User: The target is a DUF1033 family protein from Bacilli: MYEVIYMKADFEPWWMFEGWEEEVLSRQTFFDECHAMNFLEETLSNLRVKYKNESVKKNCFFAFWSENEKLSCEACSDDLQIYHGIILLFEGRPYSKWK

The starting binder is a nanobody: DVQLVESGGGLVQPGGSLRLSCAYSGSISNFDSTDWYRQAPGKERELVAGIRIGIFRPADSTNYADSVKGRFTISRDSAKNTVYLQMNSLKPEDTAVYYCNARYYGRGELYDYWGQGTQVTVSS

Predicted structure:
Amino acid sequence: MYEVIYMKADFEPWWMFEGWEEEVLSRQTFFDECHAMNFLEETLSNLRVKYKNESVKKNCFFAFWSENEKLSCEACSDDLQIYHGIILLFEGRPYSKWK
Amino acid sequence: DVQLVESGGGLVQPGGSLRLSCAYSGSISNFDSTDWYRQAPGKERELVAGIRIGIFRPADSTNYADSVKGRFTISRDSAKNTVYLQMNSLKPEDTAVYYCNARYYGRGELYDYWGQGTQVTVSS
């Protein structure tokens, strides 16, 4: 079972800090790899139009952001950057072609 | 430090049109959703129209109250940080104070912001 996860957090999705699941806003599930990949590509194409910054790790973690999208943090010296994260999961784990 | 300002209200005759604007400023410019509500004298505040930013799909998702469907159109201009409500074929029943409401989800929390409202009066 494949999942495309959308999350928003003050960290990039590849860190997967404890409790990261609480930052998830949407998910779409697929049984077929081709449908999951097509959906992912459509999602990424959309986000590339909406956000100027992108970083990718391991071809399954994607971070998008705008520099002016930040949240105030009273305990911090600076505002916190918000990232729009996309994660491709297979069987509940980050997707990998050779496992 | 987030502010929402409605504008575009006024007096209009039945059958007329108005375009309301909800402009937002501050540290958040990419709200997850923006809704228009209205409240007529002696009535409860009611949802009129909403727009949600498209993530999985390129098009933003929109919804409308049955009483305005086909007459009102909500749209978003991200370059201007503004959401619009185009109101056509206005009826006296549309008379109300219109409020915009913007919601932002971040750090596991919902941030909810309201404008002060703009009066729309439809009268012959």
């Amino acid at each position: 079972m494949y999942e495309v996860i959308y999350m928003k957090a003050d960290f990039e999705p590849w860190w997967m800090f404890e409790g990261w699941e609480e930052e998830v806003l949407s998910r779409q599930t697929f049984f077929d790899e081709c449908h999951a990949m097509n959906f992912l590509e459509e999602t990424l194409s959309n986000l590339r139009v909406k956000y100027k910054n992108e970083s990718v790790k391991k071809n399954c973690f994607f971070a998008f952001w705008s520099e002016n999208e930040k949240l105030s943090c009273e305990a911090c010296s600076d505002d916190l950057q918000i990232y729009h994260g996309i994660i491709l999961l297979f069987e509940g784990r980050p997707y990998s072609k050779w496992k | 430090d987030v502010q929402l300002v409605e504008s575009g209200g006024g007096l209009v005759q039945p059958g007329g049109s108005l375009r309301l604007s909800c402009a937002y400023s501050g540290s958040i410019s990419n709200f997850d959703s923006t809704d228009w509500y209205r409240q007529a004298p002696g009535k409860e505040r009611e949802l009129v129209a909403g727009i949600r930013i498209g993530i999985f799909r390129p098009a933003d998702s929109t919804n409308y109250a049955d009483s305005v469907k086909g007459r009102f159109t909500i749209s978003r201009d991200s370059a201007k940080n503004t959401v619009y409500l185009q109101m056509n074929s206005l009826k006296p029943e549309d008379t109300a104070v219109y409020y915009c409401n913007a919601r932002y989800y971040g750090r596991g929390e919902l941030y909810d912001y309201w404008g002060q409202g703009t009066q729309v009066t439809v009268s012959s």

Where do they meet?

Model: The nanobody's three CDR loops cover a site made of strands, helices and loops. CDR1 meets target Asn68, Glu69, Leu71 and Lys8. CDR2 lies between the target's strands, around Tyr6, and its helix carrying Phe39, Asn46, Leu47 and Lys50. CDR3 reaches target Lys8, Asp10, Leu25 and Leu71. Numbering is sequential along each chain, with no antibody scheme. All structures and binding effects here are computed, and confirming them would take experiments.

User: What does the binder substitution pair Phe56→Gln + Pro58→His do in CDR2?

Model: Predicted binding is much weaker. Binder Phe56 rests against target Tyr6, Ser26, Arg27, Phe39 and Thr43, while binder Pro58 makes a backbone hydrogen bond to target Lys50. The variant cannot be placed reliably, so its contacts are unknown. Taking a ring from that partly aromatic patch may be costly, but either change could be responsible.

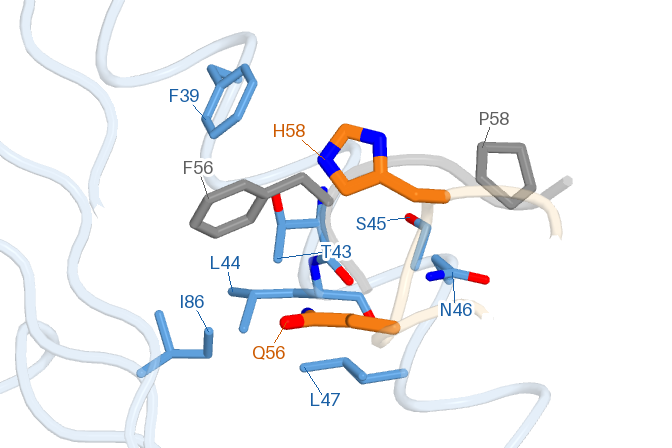
Phe56→Gln + Pro58→His overlaid on the earlier pose near target Phe39, Thr43 and Asn46, with old side chains gray, new ones orange and target residues blue. The close-ups each come from a single predicted structure, whose polar contacts are dashed; the text counts only contacts that most of the models share.

User: What about Asn30→Ser + Tyr104→Glu, in CDR1 and CDR3?

Model: This makes predicted binding far weaker, with no dependable bound structure. Both original residues hydrogen-bond to target Glu69, and the tyrosine also lies against target Lys8 and Leu71. Glutamate might repel Glu69, and serine might be too short to reach it.

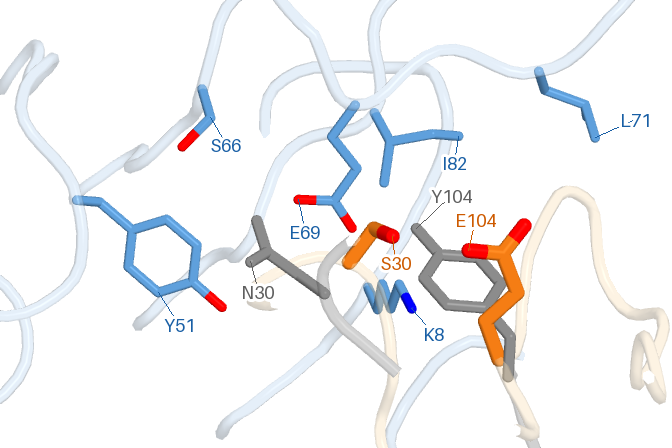
Asn30→Ser + Tyr104→Glu near target Lys8, Glu69 and Leu71.

User: And Gly54→Glu + Tyr105→Ile, in CDR2 and CDR3?

Model: Predicted binding is about the same, so the starting design stays. Isoleucine keeps tyrosine's backbone hydrogen bond to target Lys8 and its contact with target Leu25, suggesting the ring is dispensable. Binder positions 54, 55 and 57 lose their backbone bonds to target Asn46, which binder Pro58 now touches.

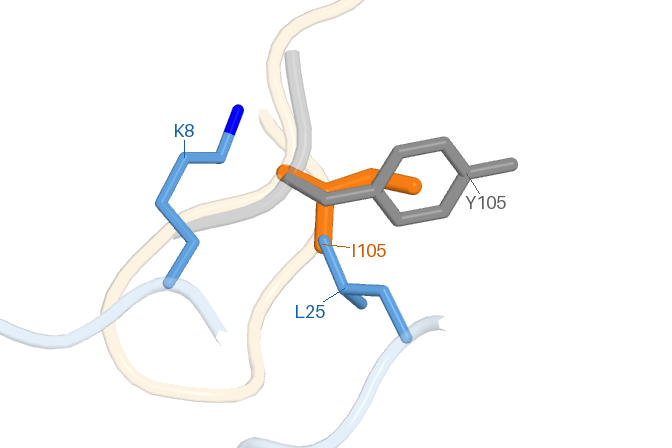
Tyr105→Ile beside target Lys8 and Leu25.

User: How does Gly54→Glu + Arg57→Ala fare, both in CDR2?

Model: It leaves predicted binding essentially unchanged and is not kept. Both positions give up backbone bonds to target Asn46, while position 54 keeps one to target Lys50 and position 57 gains one. Backbone bonds need no particular side chain, which may explain the tolerance.

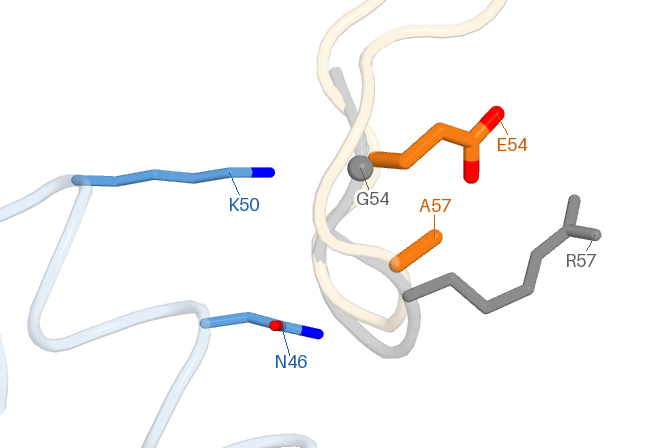
Gly54→Glu + Arg57→Ala near target Asn46 and Lys50.

User: What happens with Phe56→Trp + Gly106→Val, in CDR2 and CDR3?

Model: Predicted binding is stronger, making this the best design so far. Tryptophan keeps phenylalanine's contacts, adds target Val4, Gln28 and Ile86, and hydrogen-bonds to target Ser26. Where glycine only grazes target Leu71, valine sits against it and target Lys8 and Ile82, although binder Ile28, Tyr104 and Arg107 lose touch with that leucine. Both substitutions plausibly fill spare space, and this round cannot divide the credit.

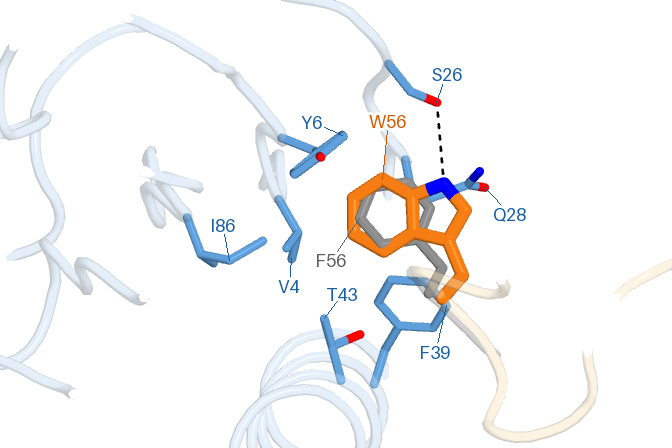
Phe56→Trp among target Val4, Tyr6, Ser26, Phe39 and Ile86.

User: On that design, what does Asp32→Tyr + Gly54→Gln do?

Model: Binding is predicted to be much weaker, and no convincing complex emerges. In CDR1, binder Asp32 forms a salt bridge with target Lys8, which neutral tyrosine cannot replace. That is a likely cost, though the glutamine may contribute.

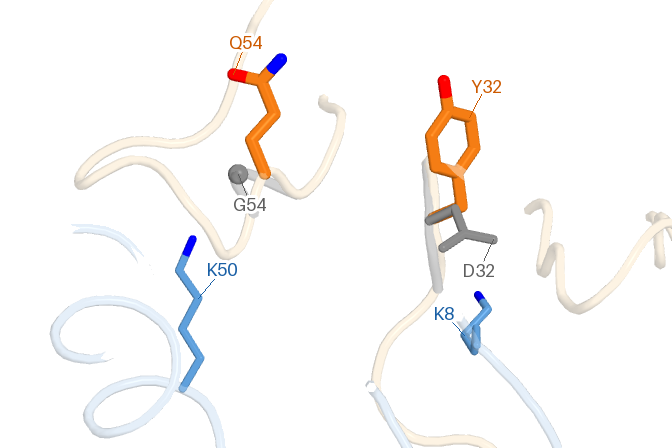
Asp32→Tyr + Gly54→Gln overlaid on the earlier pose near target Lys8 and Lys50.

User: And Asp32→Phe alone?

Model: Predicted binding is again far weaker, without a reliable placement. Changing this position is therefore enough. Both aromatic replacements remove the charge facing target Lys8 and add bulk, so lost attraction, crowding or both could be the cause.

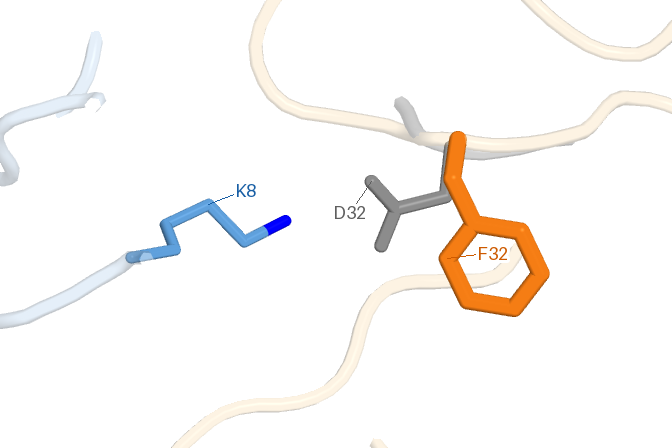
Asp32→Phe overlaid on the earlier pose beside target Lys8.

User: What about Ser29→His + Ile53→Trp, in CDR1 and CDR2?

Model: The pair gives much weaker predicted binding. In the best design so far, the serine only brushes target Asn68, and the isoleucine target Lys50 and Tyr51. Larger rings might crowd the site or reshape the loops, but the variant's placement is too uncertain to tell.

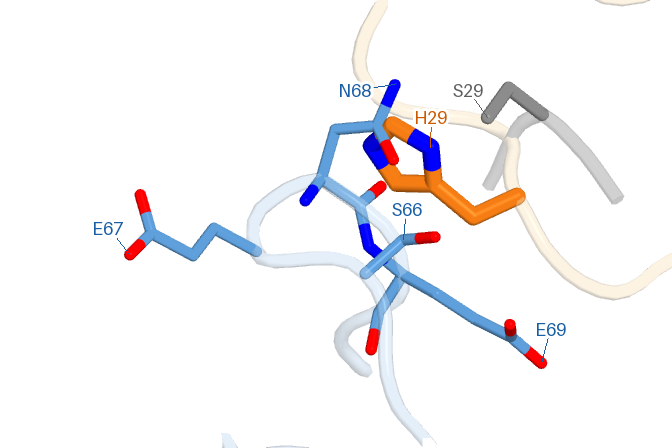
Ser29→His overlaid on the earlier pose near target Asn68 and Glu69.

User: What does Gly54→Glu do by itself?

Model: Predicted binding becomes stronger, and the substitution is carried forward. The CDR2 backbone loses its bonds to target Asn46, and binder Pro58 settles against that residue. Binder Glu54 keeps a backbone bond to target Lys50, while binder Arg57 takes over another from Pro58.

An acid near that lysine may be favorable, but no salt bridge appears, so the contacts do not fully explain the gain. The earlier neutral rounds with Glu54 had partner substitutions and lacked binder Trp56 and Val106, so context seems to matter.

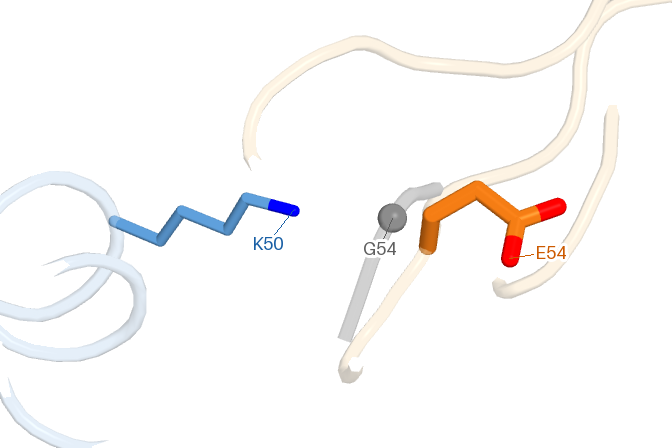
Gly54→Glu beside target Lys50.

User: How about Ser27→Lys + Ser29→Thr in CDR1?

Model: Stronger predicted binding makes this the best design so far. Lysine keeps serine's backbone bond with target Lys70 and adds another with target Glu69. It also gains a hydrogen bond to target Ser72 and a salt bridge with target Asp79. Threonine turns a glancing contact into hydrogen bonds with the backbone of target Asn68. Together they appear to fasten CDR1 along this target loop.

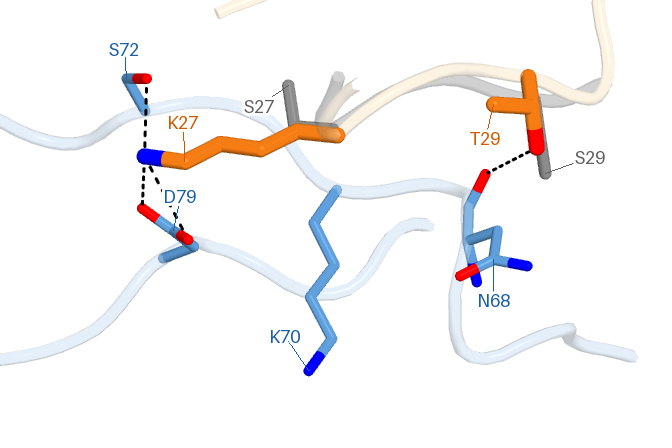
Ser27→Lys + Ser29→Thr near target Asn68, Lys70, Ser72 and Asp79.

User: What follows from Val106→Ala in CDR3?

Model: Predicted binding is much weaker. Valine fits against target Lys8, Leu71 and Ile82, whereas alanine scarcely reaches the first two and misses the third. This single change suggests that valine's branched, nonpolar bulk is an important part of the interface.

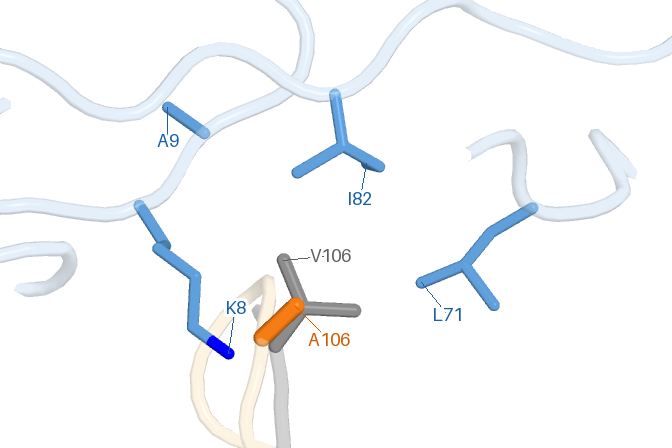
Val106→Ala near target Lys8, Leu71 and Ile82.

User: And Thr29→Phe + Ile55→Val, in CDR1 and CDR2?

Model: Here predicted binding is weaker. Phenylalanine touches target Asn68 but loses threonine's hydrogen bonds to it. Valine, one carbon smaller than isoleucine, holds target Tyr6 but no longer reaches target Leu47. Either loss could account for the result.

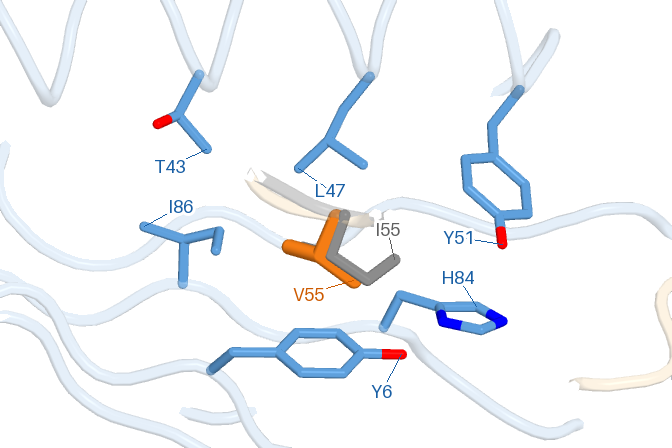
Ile55→Val near target Tyr6 and Leu47.

User: What does Ile55→Leu do?

Model: It makes predicted binding far weaker. Leucine keeps target Leu47 but trades target Tyr6 for Lys50, and binder Glu54 loses its backbone bond to that lysine. Binder Arg76 also ends up near the lysine's like charge. Since leucine and isoleucine are the same size, the position of the branch probably matters for spanning strand and helix.

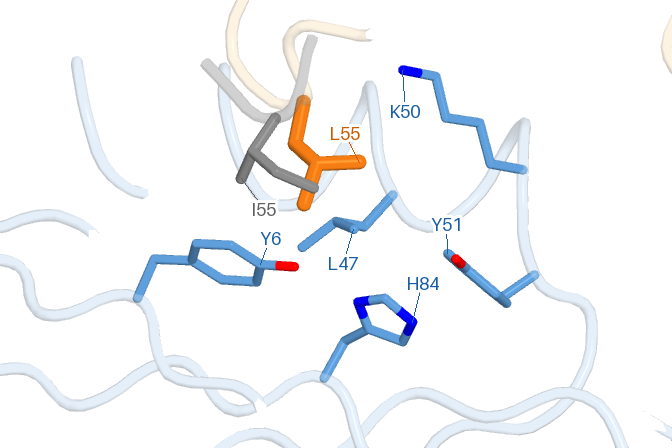
Ile55→Leu among target Tyr6, Leu47 and Lys50.

User: How does Ile53→Leu + Arg107→Pro fare, in CDR2 and CDR3?

Model: Binding is predicted to be weaker. The leucine gains contact with target Lys50, and binder Asp60 forms a salt bridge there. However, proline exchanges arginine's salt bridge to target Asp10 for contact with target Glu23 and Leu25, while binder Tyr105 and Val106 each lose a packing partner. The CDR3 losses may outweigh the gains.

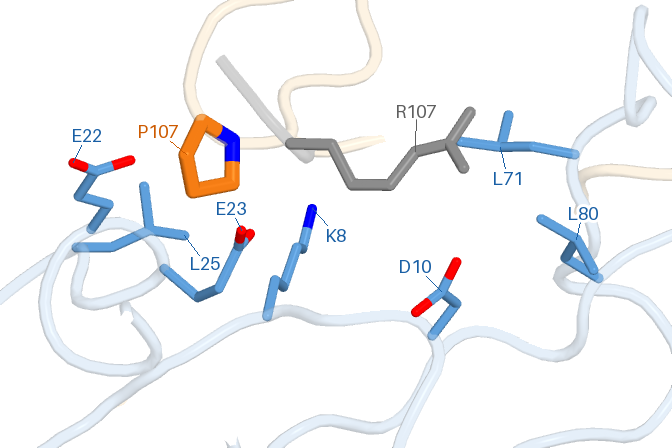
Arg107→Pro near target Asp10, Glu23 and Leu25.

User: What about Lys27→Gln in CDR1?

Model: Predicted binding holds about level, and lysine stays. Glutamine loses the salt bridge to target Asp79 but keeps the bonds to target Glu69, Lys70 and Ser72. The charge thus seems optional, though added packing along this target loop may compensate.

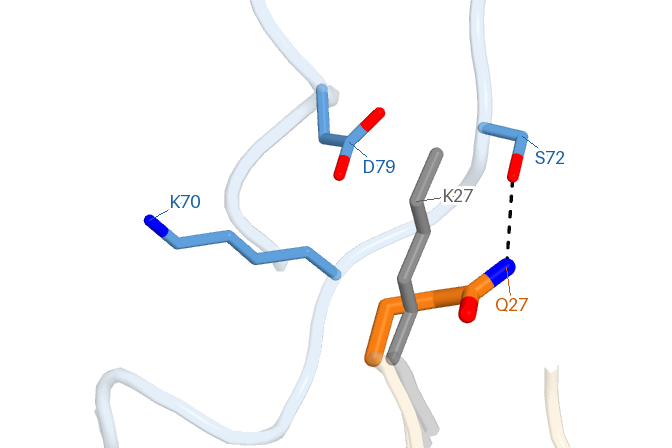
Lys27→Gln near target Lys70, Ser72 and Asp79.

User: And Tyr104→Leu in CDR3?

Model: The result is much weaker predicted binding. Leucine touches target Glu69 and Ile82, but loses tyrosine's hydrogen bond to that glutamate and its contact with target Lys8. Binder Asp32 now lies near the glutamate's like charge, and binder Lys27 loses its hydrogen bonds to the target loop. Tyrosine may help hold that loop where CDR1 can grip it.

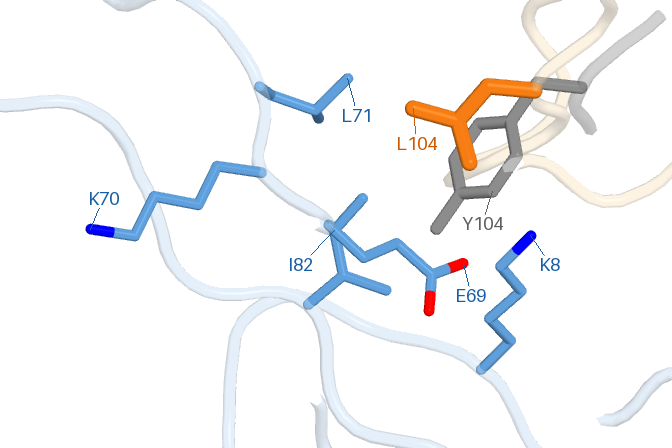
Tyr104→Leu among target Lys8, Glu69 and Ile82.

User: Which design is best overall?

Model: The one carrying Ser27→Lys + Ser29→Thr + Gly54→Glu + Phe56→Trp + Gly106→Val, whose predicted binding is much stronger than the starting design's, with a confidently modelled interface.

Its sequence is: DVQLVESGGGLVQPGGSLRLSCAYSGKITNFDSTDWYRQAPGKERELVAGIRIEIWRPADSTNYADSVKGRFTISRDSAKNTVYLQMNSLKPEDTAVYYCNARYYVRGELYDYWGQGTQVTVSS

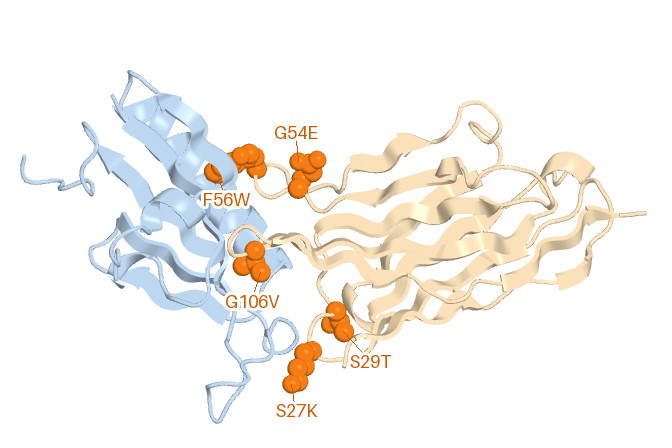
The final complex, with the target pale blue, the binder pale orange and side chains that differ from the start as orange spheres.

User: What does this target want from a binder?

Model: The predictions favor closely fitted nonpolar side chains in two patches. Around target Tyr6, Phe39 and Leu47, they favor isoleucine at binder position 55 and a large aromatic at 56. Between target Lys8, Leu71 and Ile82, they favor valine at binder position 106.

They also favor matched polar partners: binder Asp32 for target Lys8, binder Tyr104 for target Glu69 and, less certainly, binder Arg107 for target Asp10. Lysine or glutamine at binder position 27, with threonine at 29, suits the target loop, and glutamate at 54 helps in this setting.

The binder changes to avoid, by these predictions, are aromatics at 32, leucine at 55 or 104, and alanine at 106. Glutamine at 56, glutamate at 104, proline at 107 and rings at 29 or 53 also look unfavorable, though each appears only alongside another substitution.